# Designing a nanobody against Hsp20

The target is the heat shock protein Hsp20 from Thermoplasmatales.

Target sequence: MYRPLKFYSNEFIKNINDRAQEIISFLYPPMTMYQENGYIYIDLDMPGFKKDNISVTLEKSYVVINASREINKGGTVFENQRPSKVFKRIQLPGEPDKNADVSAKYEDGVLHLSIPAKDVKSIKVE

Starting nanobody, numbered sequentially rather than by an antibody scheme: QVQLVESGGGLVQVGGSLRLSCVVSGSGLFLGPIGWYRQAPGKRREMVADINLFGSTKYAGSVKGRFTISRDNAKKTSYLQMNNVKPEDTGVYYCRLRAFEDYWGQGTQVTVSS

Co-folded model of the target and the binder:
């Protein structure tokens, strides 16, 4: 029996949307995080955003990437898989240097971040 | 808690200059677009200048060439340099940070006298 969406509770619909957003933020945008020469580097594939709509927040031990855009609404849309928003929380492998000066660059649809963090410890296997 | 605090407002003569500051306080570093807006009595709040986290700027036509927005991310501060001010520049100036949410300052009064 087919049921319109309005027969489901608002809380049930909200819970499905919340879980979908968690999955999307884990997979999107794709990123690489690595450490080199006392810096943590993060590269995120975020094509199609304007620089004016990108923000980066550095907290004690994590980085949050936030961005938004409007997806084209001209004509008849038959399918859209392009997210209009980025919200990604990235746990850093250690705390950044005090008063870290985050450097950011957005080129070719890639957001490049560098975060000074000289005291990030490596783990040795014996 | 993110708080924005404007300063540097006051009385300035027509043709003069004034520098406004907006300090972003909080435990984190917030790198988002910062804008300056103004509201004259009886009018709607309007965008004056905006600067994104990469340093690119936008200006309202009425202030282009006279005002300059800048930012110093290490100091968590945005500046609005107002040169050659006109009576129509009178109003309350607010800074705005677009991060997780929109954050607004309390405003600083600028009054241009003849």
């Amino acid at each position: 029996m087919y049921r319109p969406l309005k027969f489901y509770s608002n809380e049930f619909i909200k819970n499905i949307n919340d879980r979908a957003q968690e999955i999307i933020s884990f997979l999107y945008p794709p990123m690489t995080m690595y450490q080199e020469n006392g810096y943590i580097y993060i590269d995120l594939d975020m094509p199609g955003f304007k620089k004016d709509n990108i923000s980066v927040t550095l907290e004690k031990s994590y980085v949050v990437i936030n961005a938004s855009r409007e997806i084209n609404k001209g004509g008849t849309v038959f399918e859209n898989q392009r997210p209009s928003k980025v919200f990604k929380r990235i746990q850093l492998p250690g705390e950044p240097d005090k008063n870290a000066d985050v450097s950011a660059k957005y080129e070719d649809g890639v957001l490049h971040l560098s975060i000074p963090a000289k005291d990030v410890k490596s783990i040795k296997v014996e | 808690q993110v708080q924005l605090v404007e300063s540097g407002g006051g009385l300035v003569q027509v043709g003069g200059s004034l520098r406004l500051s907006c300090v972003v306080s909080g435990s984190g570093l917030f790198l988002g677009p910062i804008g300056w807006y103004r509201q004259a009595p009886g009018k709607r709040r309007e965008m004056v200048a905006d600067i994104n986290l990469f340093g690119s700027t936008k200006y309202a036509g009425s202030v282009k060439g006279r005002f300059t927005i800048s930012r110093d991310n290490a100091k968590k501060t945005s500046y609005l340099q107002m040169n050659n001010v006109k009576p129509e520049d009178t109003g309350v100036y607010y800074c705005r940070l677009r991060a997780f949410e929109d954050y607004w300052g309390q405003g600083t009064q600028v009054t241009v006298s003849s």

All structures and binding outcomes here are computational predictions, and none has been measured.

## Design 1: L29I

Problem: In the binder's CDR1 loop, Leu29 makes a backbone hydrogen bond with target Leu58 and rests against target Val102. What happens with isoleucine?

Solution: The change is predicted to be helpful, and this becomes the working design. Ile29 keeps the hydrogen bond and lies against target Leu58 and Ala100 instead of Val102. Its different branching may fit this hydrophobic patch better in the current loop.

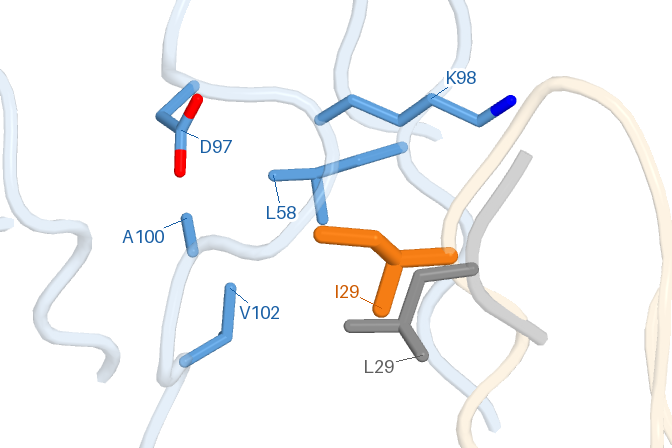
L29I beside target Leu58, Ala100 and Val102, with the old side chain gray, the new one orange and target residues blue. Dashes in these pictures mark polar contacts in a single prediction; the discussion ignores those that don't recur across predictions.

## Design 2: I29W/F54Y

Problem: Binder Ile29 touches target Leu58 and Ala100, while Phe54 in CDR2 sits among target Lys51, Ile54, Ala104, Lys105, Tyr106 and Leu111. How does enlarging both affect the complex?

Solution: The design ranks far worse and is dropped. No reliable binding pose emerges. Either the bulky tryptophan or the added hydroxyl could be responsible, and this pairing cannot separate them.

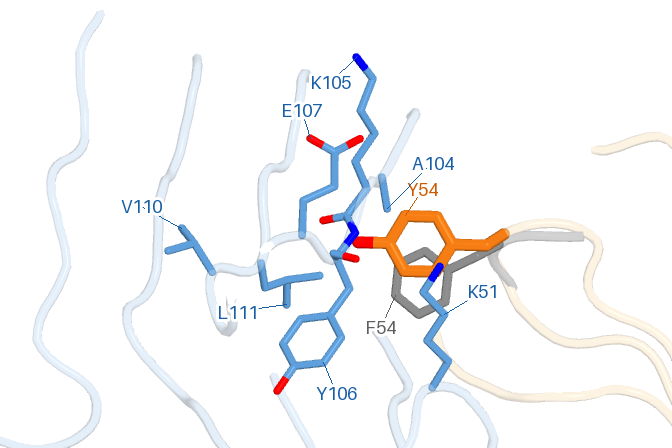
F54Y laid onto the earlier design's pose, near target Lys51, Tyr106 and Leu111.

## Design 3: G28Y

Problem: Gly28 in CDR1 only brushes target Leu58 and Glu59. What does an aromatic side chain do here?

Solution: Predicted binding is much weaker, so glycine stays. The nanobody cannot be placed with confidence. The loop may need glycine's backbone freedom, or there may be no room for a ring.

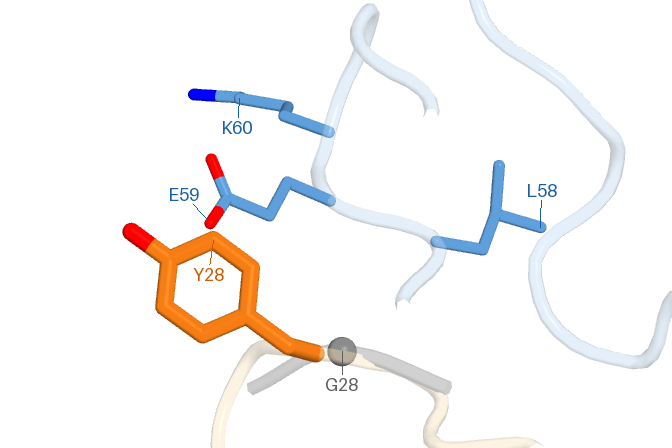
G28Y with target Leu58, Glu59 and Lys60.

## Design 4: G32R

Problem: Gly32 in CDR1 makes faint contact with target Ile54 and Ser55. How does a long, positively charged arginine fare?

Solution: It is predicted to destabilize the complex greatly and is not kept. There is no dependable pose to inspect, but a large side chain could plausibly push the loop off the target strand.

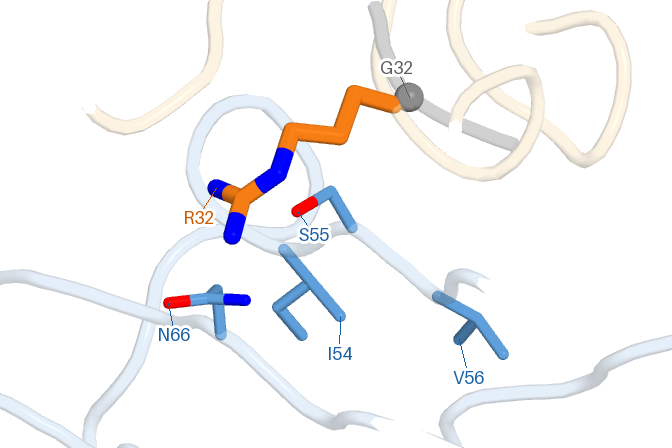
G32R laid onto the earlier design's pose, near target Ile54, Ser55, Val56 and Asn66.

## Design 5: L53I

Problem: Leu53 in CDR2 lies against target Ile54 and Ser55. Does moving its branch point matter?

Solution: The design ranks worse, and leucine remains. Ile53 still meets target Ile54 but loses Ser55, and binder Leu31 loses its contact with target Val102. Branching next to the backbone may shift how both loops sit.

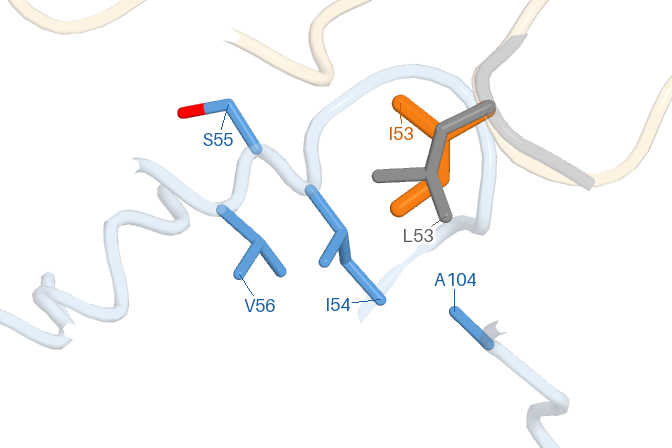
L53I with target Ile54, Ser55, Val56 and Ala104.

## Design 6: L31V

Problem: Leu31 in CDR1 forms a backbone hydrogen bond with target Val56 and nestles against both Val56 and Val102. What follows from shortening it to valine?

Solution: The change is predicted to be very harmful and is discarded. The pose becomes uncertain. Valine could offer the same backbone bond, so leucine's reach into the hydrophobic patch probably matters.

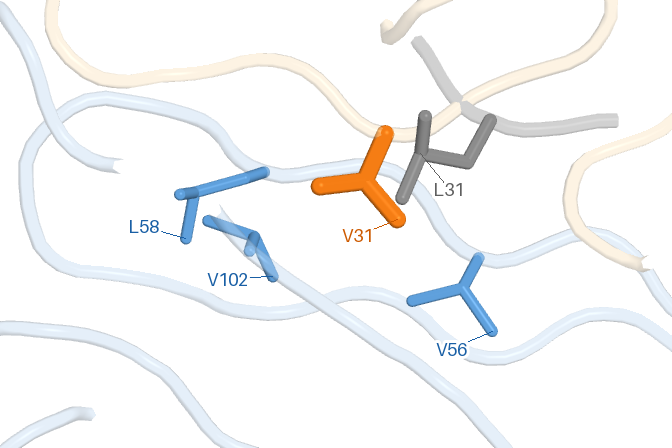
L31V with target Val56, Leu58 and Val102.

## Design 7: G28I

Problem: Binder Gly28 grazes target Leu58 and Glu59. How does a branched aliphatic residue compare?

Solution: Isoleucine is predicted to impair binding severely, and Gly28 stays. As with tyrosine, no convincing pose appears, suggesting that this position needs smallness or flexibility.

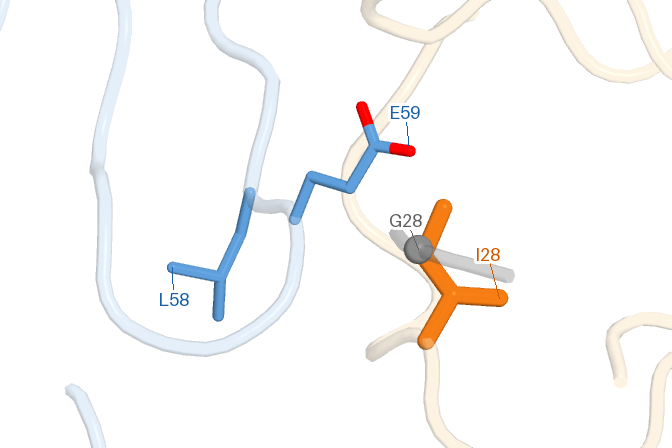
G28I with target Leu58 and Glu59.

## Design 8: A99R

Problem: Ala99 in CDR3 lightly touches target Ser55 and Thr57. What does arginine do beside these polar residues?

Solution: This design ranks far worse and is set aside. Its placement is too uncertain to assign contacts. Arginine may simply be too large for the space.

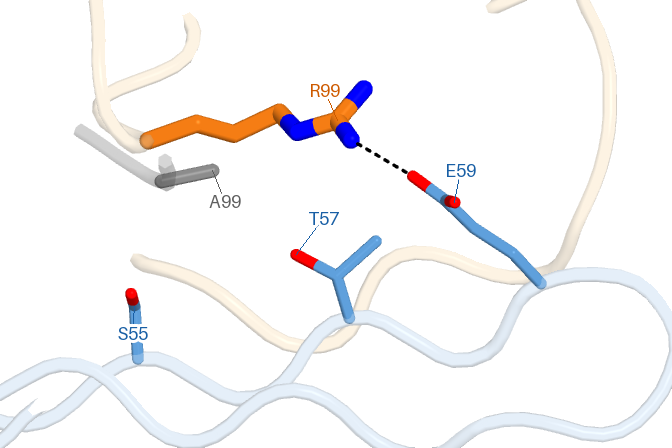
A99R with target Ser55, Thr57 and Glu59.

## Design 9: G26D/F30L

Problem: In CDR1, Gly26 has no consistent target contact, while Phe30 leans on target Thr57 and Glu59. What is the effect of aspartate and leucine together?

Solution: Predicted binding is far weaker, and neither change is kept. The complex has no well-defined arrangement. Losing glycine's flexibility, adding a charge or removing the ring could each contribute.

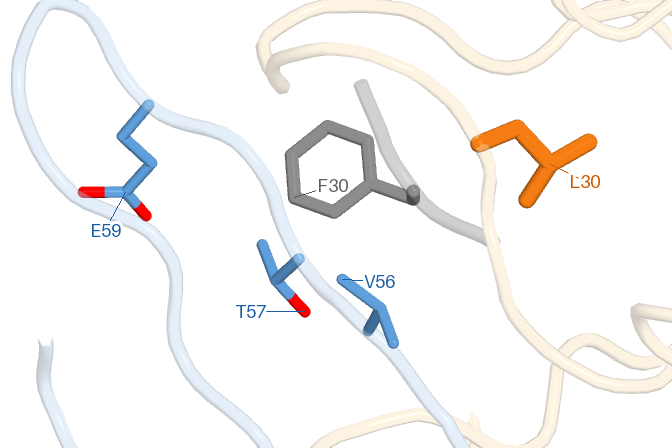
F30L with target Val56, Thr57 and Glu59.

## Design 10: S56D

Problem: Ser56 in CDR2 has no regular partner on the target. Does a negative charge here make a difference?

Solution: The change is predicted to stabilize the complex and joins L29I in the working design. Asp56 forms a salt bridge with target Lys51, the likely source of the gain. Binder Leu53 also picks up target Ala104, and binder Phe100 reaches target Asn66.

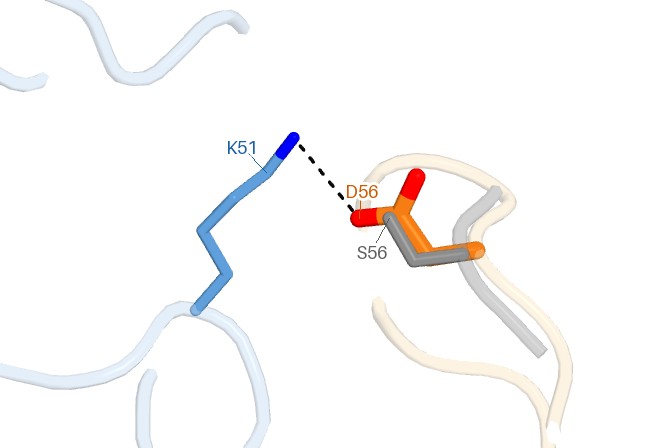
S56D with target Lys51.

## Design 11: S27R

Problem: Ser27 in CDR1 just reaches target Glu59. How does arginine behave near this acidic residue?

Solution: The design ranks about the same, so serine stays. Arg27 ends up near the like-charged target Lys60, which may offset any attraction to Glu59. The newly gained contacts with target Ala104 and Asn66 disappear.

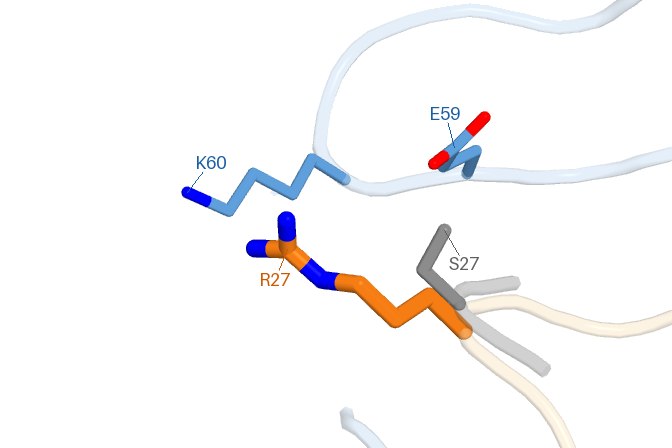
S27R with target Glu59 and Lys60.

## Design 12: I29L/F30Y

Problem: Binder Ile29 contacts target Leu58 and Ala100, and binder Phe30 rests on target Thr57. What happens when leucine returns and the neighboring ring gains a hydroxyl?

Solution: The pair is predicted to improve binding, and the working design now carries F30Y/S56D. Leu29 keeps the backbone bond and touches target Leu58 and Val102, while Tyr30 stays on target Thr57. Packing is lost between binder Asn52 and target Asp52, and between binder Phe100 and target Asn66 and Phe87. These contacts do not clearly explain the gain, and neither change can be credited alone.

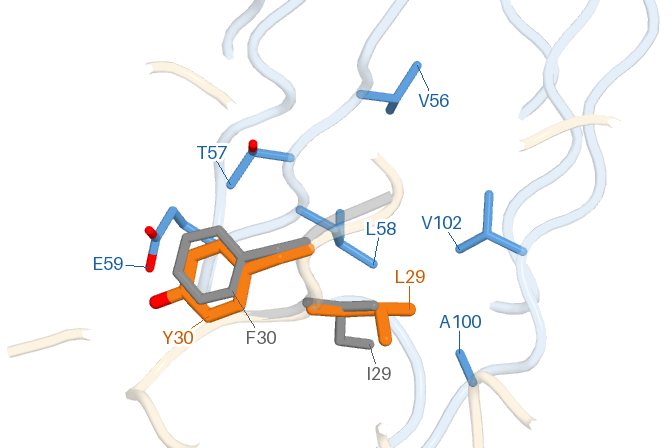
I29L/F30Y with target Thr57, Leu58, Ala100 and Val102.

## Design 13: G32P

Problem: Binder Gly32 now skims target Ser55 and Val56. What does stiffening the loop with proline do?

Solution: Proline is predicted to be very harmful and is not adopted. Its own light contacts match glycine's, but binder Ser27 loses a hydrogen bond to target Glu59, binder Leu29 leaves target Val102, and CDR2 contacts shift. Together with the arginine result, this suggests that a small, flexible residue lets the loop settle.

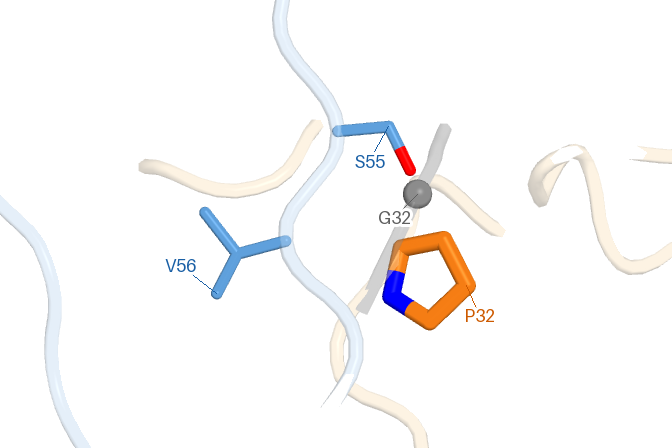
G32P with target Ser55 and Val56.

## Design 14: S27R

Problem: In the current working design, Ser27 hydrogen-bonds to target Glu59. How does arginine fare in this setting?

Solution: It is predicted to be harmless but brings no gain, so it is left out. Arg27 finds no lasting partner, and binder Leu53 moves from target Ile54 and Ser55 to Val56. The serine's hydrogen bond appears dispensable.

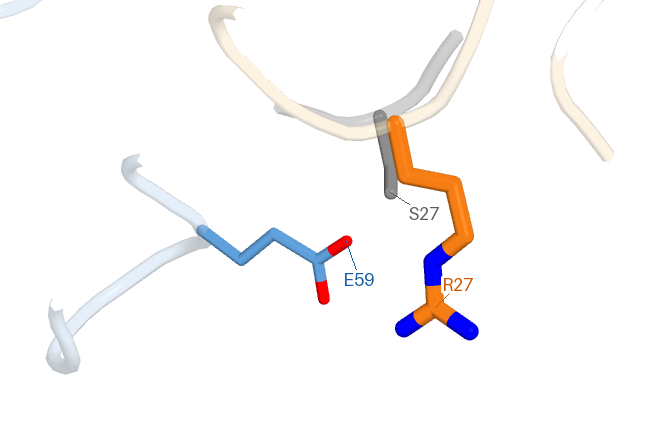
S27R with target Glu59.

## Design 15: F54Y

Problem: Binder Phe54 occupies the pocket formed by target Lys51, Ile54, Ala104, Lys105, Tyr106 and Leu111. What does tyrosine do on its own?

Solution: Predicted binding is much weaker, and phenylalanine stays. Tyr54 keeps most pocket contacts but loses target Ile54, and binder Leu29 no longer packs against target Leu58. A polar hydroxyl probably fits poorly in this largely hydrophobic space, which may also have hurt design 2.

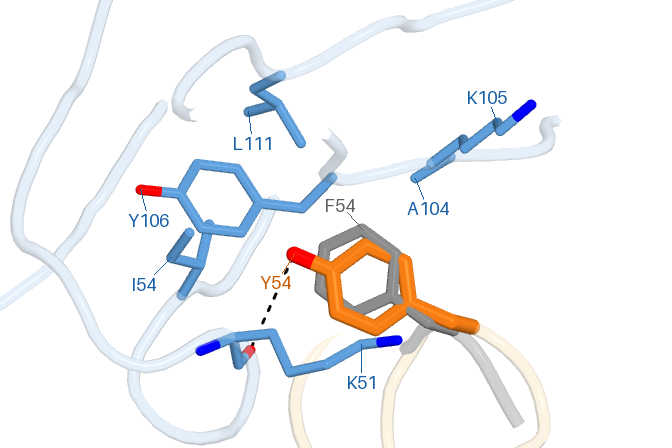
F54Y with target Lys51, Ile54, Tyr106 and Leu111.

## Design 16: F100H

Problem: Phe100 in CDR3 has only glancing contact with target Ser55, Thr57 and Asn66. What comes of a smaller, more polar ring?

Solution: Predicted binding is essentially unchanged, and the working design stands. His100 brushes target Ser55 and Asn66, while binder Leu53 gains target Val56. This position seems to contribute little.

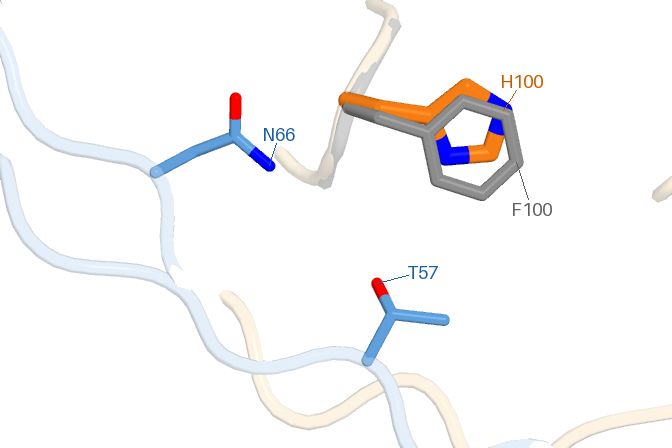
F100H with target Thr57 and Asn66.

## What this target wants

The best overall is design 12, which differs from the start by F30Y/S56D. It ranks far better than the starting nanobody, and its interface is predicted with confidence.

Final sequence: QVQLVESGGGLVQVGGSLRLSCVVSGSGLYLGPIGWYRQAPGKRREMVADINLFGDTKYAGSVKGRFTISRDNAKKTSYLQMNNVKPEDTGVYYCRLRAFEDYWGQGTQVTVSS

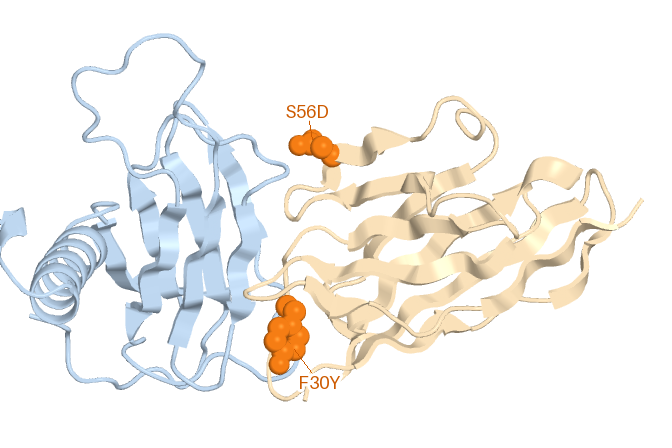
The final complex, with the target pale blue, the binder pale orange and side chains that differ from the start as orange spheres.

The predictions favor a CDR1 that pairs with a target strand, binder residues 29 and 31 making backbone bonds to target Leu58 and Val56. Binder position 31 prefers leucine to valine, while 29 takes leucine or isoleucine, perhaps depending on its neighbor. Between them, the best design lays Tyr30 over target Thr57.

In CDR2, they favor Phe54 in the hydrophobic pocket with Leu53 alongside. Complementary polar groups surround these: binder Asp56 pairs with target Lys51, and binder Asn52 and Lys58 engage target Asp52.

They argue against replacing binder Gly28 or Gly32 with bulky or rigid residues, putting arginine at 99, or adding a hydroxyl to Phe54. Binder positions 27 and 100 tolerate the changes tried, without predicted benefit.